# Changes to a minibinder against FliW

The target is the flagellar assembly protein FliW from Deefgea.

Target sequence: MQVYPSRFGQIEVDPETIIQFPLGIPGFEDCKNYKLLHEEKPNPKVLWLQSLDDAAVLFTLVETERLGLNYALTLSDAECQTIELTAPSDAKLFLILSRPEGGAISVNTNAPLVINLNTRKGLQKIDVKADIVFRNA

Starting binder sequence: EENLEDFDIESYPASDNAPISAGELLERMLDIAEEDDEPEELQIRIVEEDGKPVIIIDLYKNGRLVARLVIDSDDNIYLYIRR

Predicted starting complex, target first:
């Protein structure tokens, strides 16, 4: 366990739970190590991606299916290698609802985060086209 | 478009904690979505006001608006919940 500063105060982090973005997130390329945080409740759907390299950098995430978005997404061989993705079902897609810059909140529905929760590696894929879906119709 | 007179309004002024507050409020909206088995839909709209984004997230249940989360161009957050 190591202790890091964060937007939530000091947090203890198990090194085995760290999420790596090998290429960083566009605009935040110097931040490569993150911790996923959530409320202590069953099946939380909103996550915060806290940088361990810069405590001011925090992203609010929600799984894209919860926002009525379905992505037609193809990862290149290089992108799959970056996050060590071997099966499509190992990837989770998240929308960034908020960005840390200047306290401003922004959303880009065409640039989801793709996180392989088995390998704990992620990337942001840019210029993706989203389709709107109706749930429980 | 929607008549918001039937909604309770919660206001959260802009702060350095806006990213945390936005996540907490969205989680509450998603809890409302899971209260029953009625069809649900979340929609995101991003509109521009004076060159700055306004983010609107709407929750529909069975085609009816039941909640709305607004993050305005000054980062104030408003949560509307149907009575």

All structures and binding outcomes described here are computational predictions, not measurements.

## Step 1: D16Y

In the starting design, the first template, binder loop residue D16 forms a backbone hydrogen bond with target R7. With D16Y, predicted affinity decreases sharply, and the change is dropped. The variant cannot be placed reliably on FliW, so its contacts are unknown. Tyrosine could make the same backbone bond, which suggests that aspartate contributes through loop shape or through its charge near the arginine.

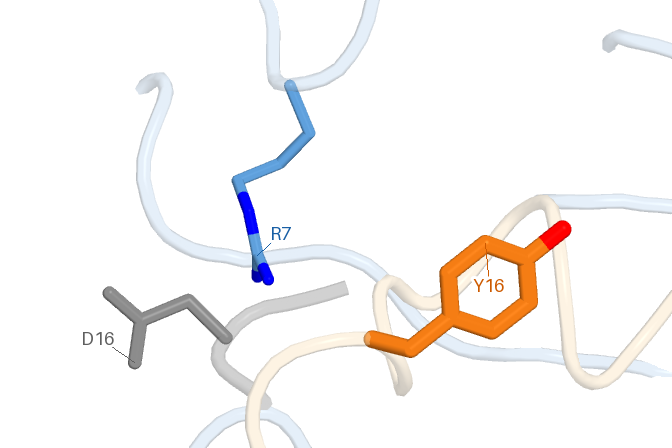
D16Y overlaid on the template pose near target R7, with the old side chain in gray, the new one in orange and the target in blue. In every panel, a dashed line is a polar contact in that particular model; the text follows the consensus of the predictions, so the two can differ.

## Step 2: L26W

L26W alters a leucine in binder helix 1 that rests against target V46 and V62. Predicted affinity is far lower, and the template stands. No dependable binding pose emerges. The indole ring is probably too large for the space beside the valines and may hold the helix away from the target.

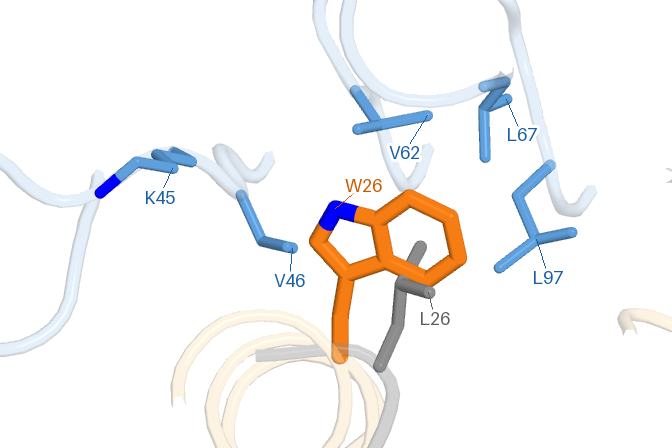
L26W overlaid on the template pose, with target K45, V46, V62, L67 and L97.

## Step 3: L26F

L26F puts phenylalanine in place of the same leucine, which contacts target V46 and V62. The variant is predicted to bind much worse and is discarded. Its placement is again uncertain. Since phenylalanine is also hydrophobic, the site appears to select for size and shape, with branched leucine fitting where a flat ring does not.

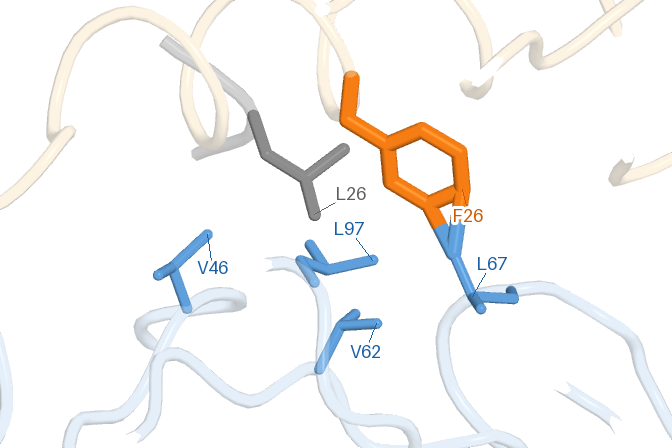
L26F with target V46, V62, L67 and L97.

## Step 4: E40S/L42I

E40S/L42I alters binder strand 2. E40 forms a salt bridge with target R66 and lies against target R135, to which it is hydrogen-bonded backbone to backbone. Binder L42 contacts target R66 and L67.

Predicted affinity increases, and this variant becomes the template. S40 only grazes target N136, while I42 lightly contacts target L67, F134 and R135. The binder shifts, bringing its P19 against target L58 and its E27 against target K45, while its I55 and I71 leave target I105. The gain may come from better seating of helix 1, but it cannot be assigned to either change alone.

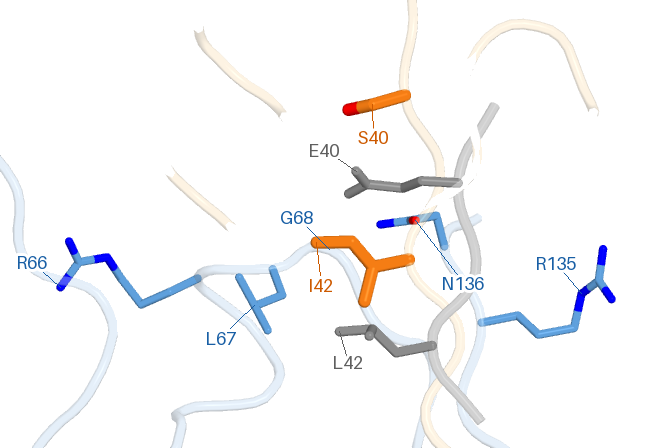
E40S/L42I with target R66, L67, G68, R135 and N136.

## Step 5: E27S

E27S shortens a helix 1 glutamate that lies against target K41, P44, K45 and V46. The glutamate forms a salt bridge with K41 and hydrogen bonds to the backbone of K45 and V46, and it sits near the like charge of target E39.

Predicted affinity is lower, so E27 stays. Serine hydrogen-bonds to target E39 and K41 and still touches V46, but the salt bridge and the bonds to the backbone are gone, and binder P19 loses target L58. The reach and charge of glutamate seem to outweigh any repulsion from E39.

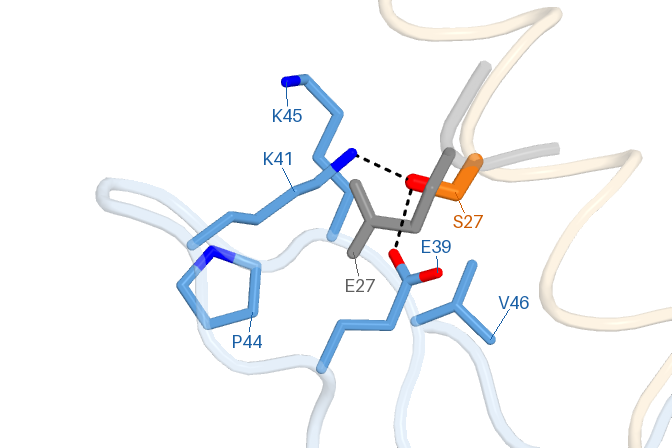
E27S with target E39, K41, P44, K45 and V46.

## Step 6: D31P

Binder D31, in helix 1, forms a salt bridge with target K41. D31P causes a large decrease in predicted affinity and is not kept. The complex has no reliable arrangement. Proline removes the charge and lacks the backbone NH used in helical hydrogen bonding, and either effect could be responsible.

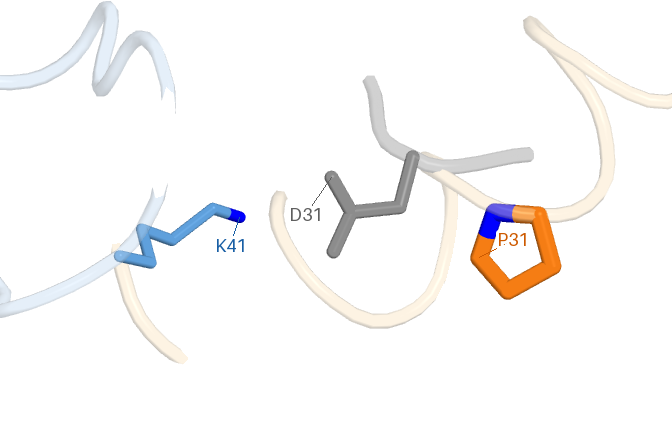
D31P overlaid on the template pose beside target K41.

## Step 7: D16P/L26E

D16P/L26E combines a loop change with a helix change. In the current template, D16 has its backbone bond to target R7 and lies near the like-charged target E101, while L26 contacts target V46, V62 and L97. Predicted affinity is much lower, and neither change is retained. No trustworthy pose is found. Burying a carboxylate among hydrophobic residues is likely costly, and proline may distort the loop, but the effects are not separated.

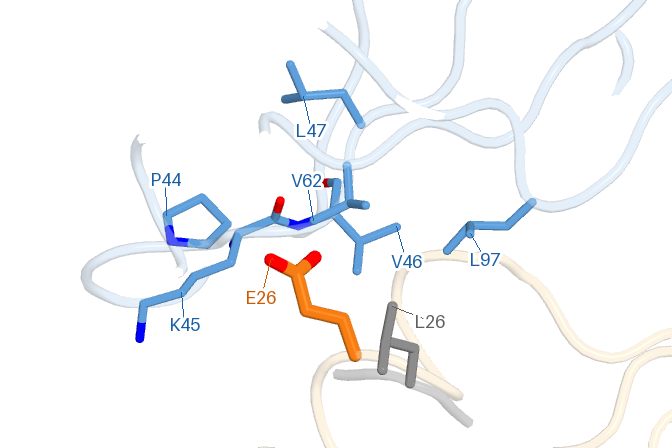
L26E overlaid on the template pose, with target P44, K45, V46, L47, V62 and L97.

## Step 8: N17W/L26A

N17W/L26A replaces a loop asparagine that hydrogen-bonds to target R7, along with the leucine facing target V46, V62 and L97. This design is predicted to bind far worse, leaving the template as it is. Its position on FliW is unresolved. Alanine may leave the hydrophobic site underfilled, and tryptophan may disrupt the bond to R7. Either or both could account for the loss.

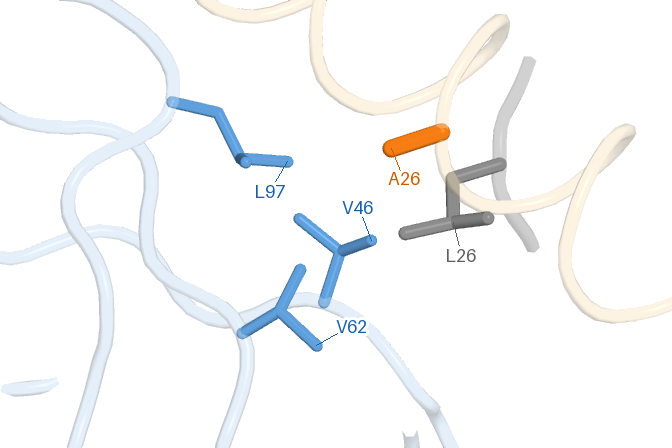
L26A with target V46, V62 and L97.

## Step 9: I71P

I71, in binder strand 4, sits against target L97. Predicted affinity decreases with I71P, and isoleucine is retained. Proline only brushes target L97 and S98. Binder E41, I46 and D72 gain contacts with target R135, A130 and S98, respectively, while binder E27 loses target P44. The added contacts apparently do not offset reduced hydrophobic packing and a probable disturbance of the strand.

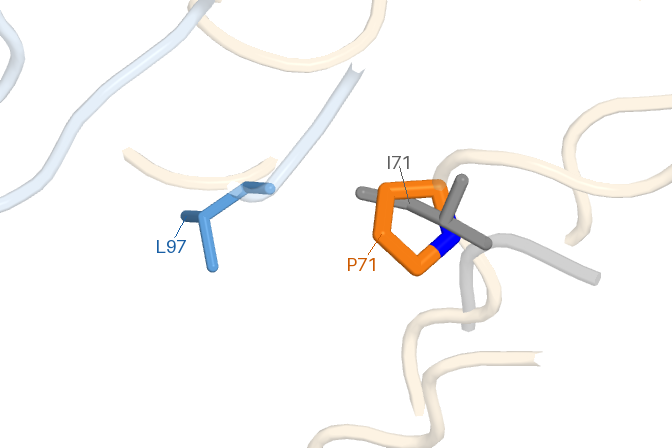
I71P beside target L97.

## Step 10: G23R

G23R adds a long, charged side chain to helix 1, where glycine makes light contact with target V46, W48 and T60. Predicted affinity decreases steeply, and the change is rejected. The variant has no well-defined binding mode. Glycine probably lets the helix approach this surface closely, leaving no room for arginine.

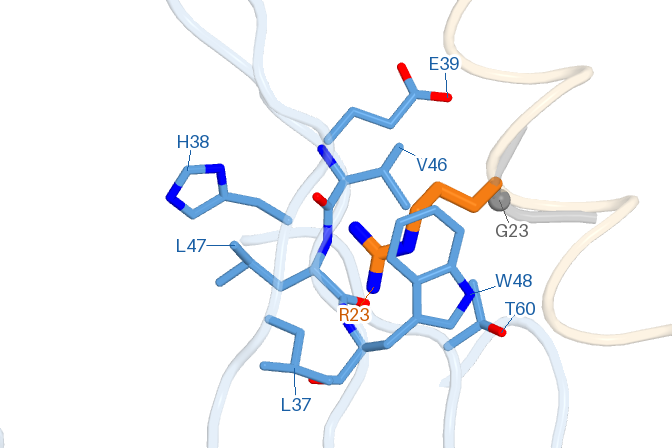
G23R overlaid on the template pose, with target L37, H38, E39, V46, L47, W48 and T60.

## Step 11: R45M

Binder R45, in strand 2, has only marginal contact with target I132. The R45M variant is predicted to bind worse and is set aside. Methionine makes no persistent contact with FliW, although binder I55 regains target I105. These contacts do not explain the decrease.

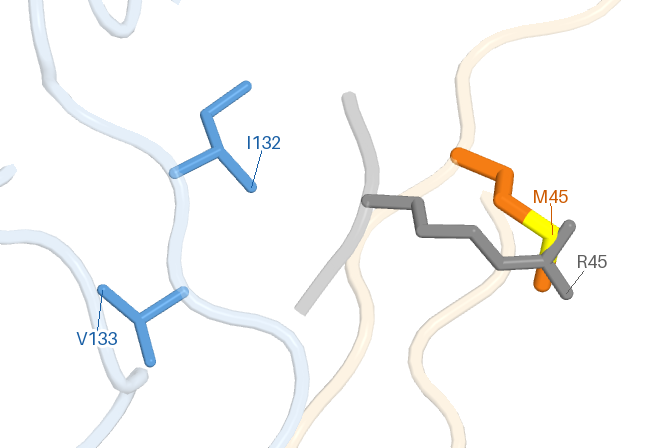
R45M with target I132 and V133.

## Step 12: E27W/Q43Y

E27W/Q43Y introduces two aromatic residues. Binder E27 pairs with target K41 and bonds to the backbone of target K45 and V46, whereas Q43 in strand 2 just reaches target V133 and F134. Predicted affinity is far lower, so the template is unchanged. New contacts cannot be assigned with confidence. Loss of the glutamate's polar bonds is a plausible cause, given step 5, but Q43Y may contribute.

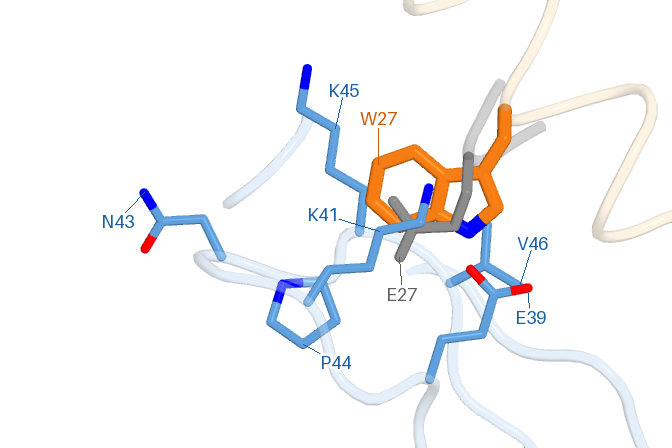
E27W with target E39, K41, N43, P44, K45 and V46.

## Step 13: Q43E

Q43E places a negative charge where the binder's glutamine skims target V133 and F134. The result is lower predicted affinity, and Q43 remains. Glutamate has no stable partner on the target, and binder P19 and I57 lose contact with target L58 and L97, respectively. A charge may suit this nonpolar edge less well than a neutral amide does.

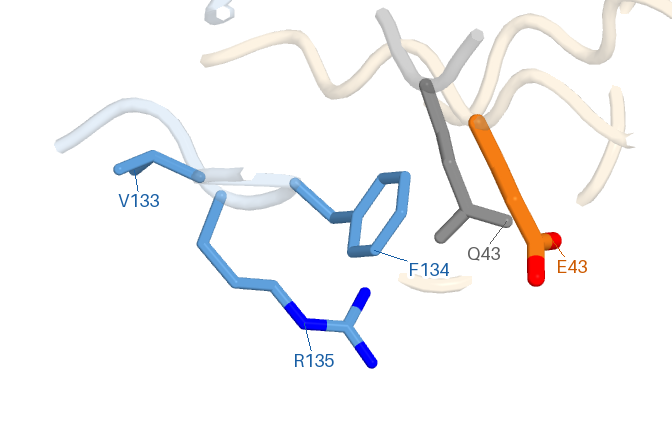
Q43E with target V133, F134 and R135.

## Step 14: I20H

I20, early in binder helix 1, nestles against target R7, F8 and L58. With I20H, the design is predicted to bind much worse, and the change is abandoned. No reliable complex is obtained. The polar, planar imidazole is probably a poor substitute for an aliphatic side chain against F8 and L58.

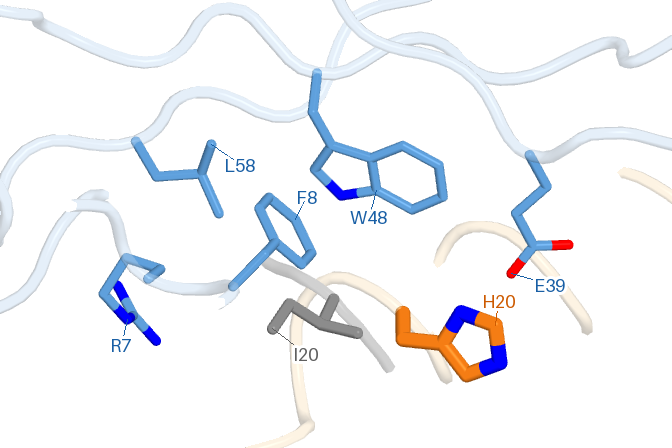
I20H with target R7, F8, E39, W48 and L58.

## Step 15: E27H/S40A

E27H/S40A replaces the glutamate that engages target K41, P44, K45 and V46, and the serine that grazes target N136. Predicted affinity decreases greatly, and both changes are dropped. The pose is too uncertain to interpret. Histidine cannot reproduce the salt bridge to K41, a loss shared by the other variants at binder position 27, although an effect of S40A cannot be excluded.

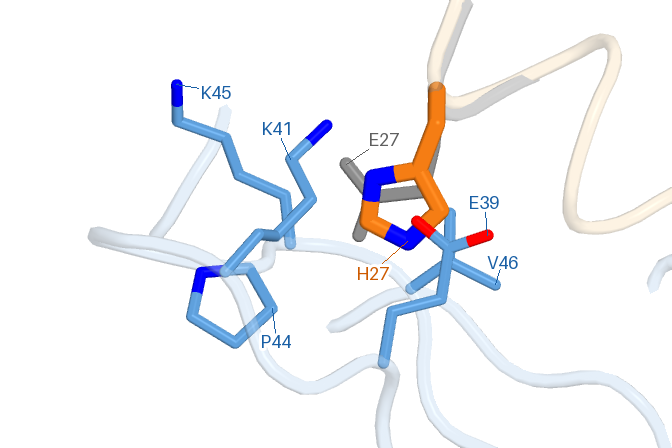
E27H overlaid on the template pose, with target E39, K41, P44, K45 and V46.

## Step 16: E41L

Binder E41, in strand 2, lightly touches target R135 and N136. E41L leaves predicted affinity about the same and is not carried forward. Leucine settles against target F134. The position may be too exposed for this hydrophobic contact to bring a net benefit.

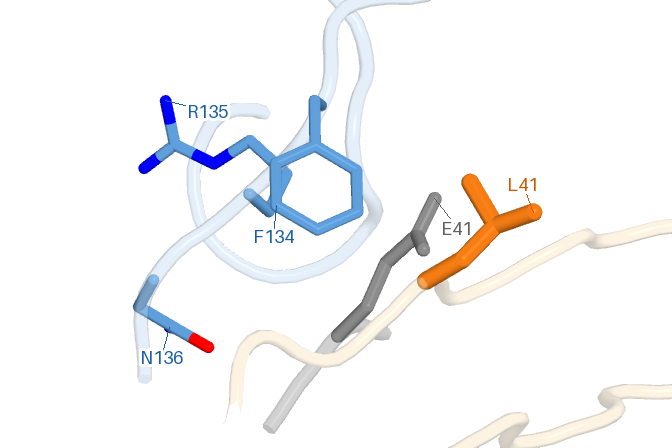
E41L with target F134, R135 and N136.

## Step 17: E24Y

E24Y replaces a helix 1 glutamate that lies against target W48, close to the negative charge of target E39. Predicted affinity is higher, and the variant becomes the template. Tyrosine contacts both E39 and W48. Elsewhere, binder A18 gains target I105 and binder I55 gains target I105 and S106, while binder P19 and I57 lose target L58 and L97, respectively. The change likely relieves charge repulsion while offering an aromatic surface to the tryptophan.

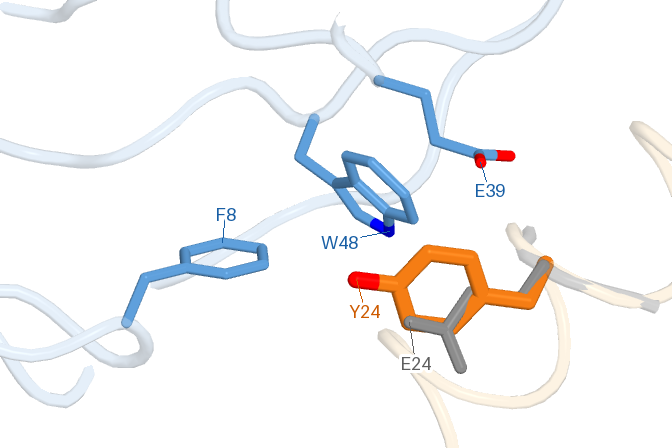
E24Y with target F8, E39 and W48.

## Step 18: P19L

P19, at the start of binder helix 1, makes backbone hydrogen bonds to target W48 and T60 and touches target S98. With P19L, predicted affinity increases greatly, and the change is kept.

Leucine preserves those interactions and also reaches target L58, L97 and I105. Binder I20, L30 and E34 gain contacts with target W48, V62 and R135, respectively, while binder A18 and D75 lose target I105 and A104. The likely reason for the gain is that leucine fills a hydrophobic site that proline covers only partly, at no cost to the backbone bonds.

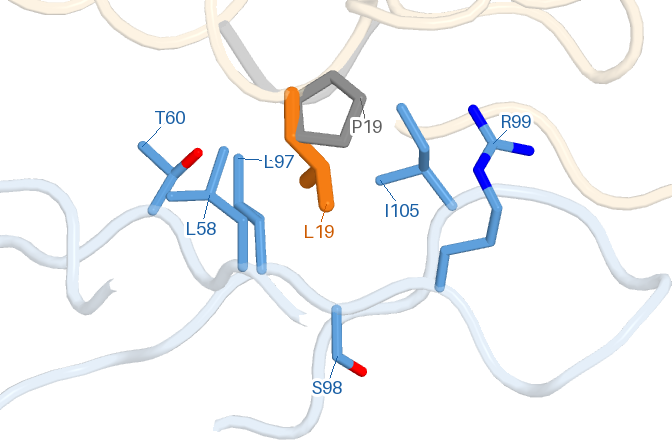
P19L with target L58, T60, L97, S98, R99 and I105.

## Final design and predicted preferences

The best design carries P19L/E24Y/E40S/L42I. It is predicted to bind far better than the starting design, and its interface is modelled with confidence.

Final binder sequence: EENLEDFDIESYPASDNALISAGYLLERMLDIAEEDDEPSEIQIRIVEEDGKPVIIIDLYKNGRLVARLVIDSDDNIYLYIRR

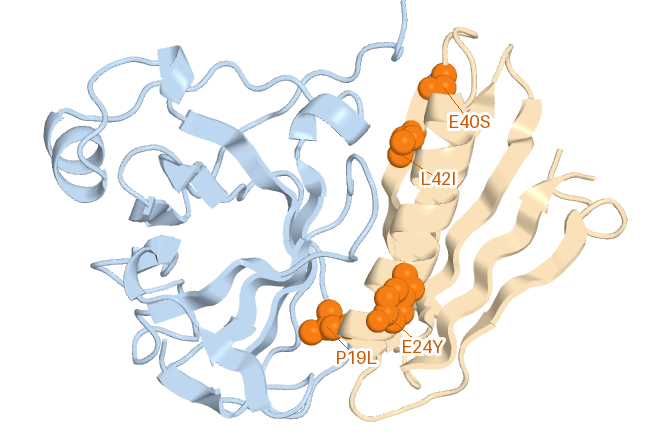
The whole final complex, with the target in pale blue, the binder in pale orange and the side chains that differ from the start as orange spheres.

The predictions favor an interface carried by binder helix 1, with closely fitted hydrophobic side chains. Leucine at position 19 covers target L58, L97 and I105, isoleucine at 20 meets target F8, W48 and L58, and leucine at 26 fits against target V46 and V62. Glycine at 23 appears to allow a close approach, and tyrosine at 24 suits target E39 and W48 better than glutamate does.

Around this core, the favored binder keeps its polar contacts. Acidic E27 and D31 engage the target loop bearing K41 and K45, and binder D16 and N17 are retained in the loop facing target R7. Binder E34 forms salt bridges with target R66 and R135, and binder I44, I46 and I55 lie along the target loop from I105 to T109, though these positions are untested. In the binder's strands, the predictions favor S40 and I42 as a pair, together with Q43, R45 and I71, while position 41 accepts either glutamate or leucine.

The predictions argue against aromatic rings at binder positions 16 and 26, histidine at 20, arginine at 23, loss of the glutamate at 27, a negative charge at 43, methionine at 45, and proline at 31 or 71. Alanine and glutamate at 26 also look unfavorable, although each appears only alongside another change.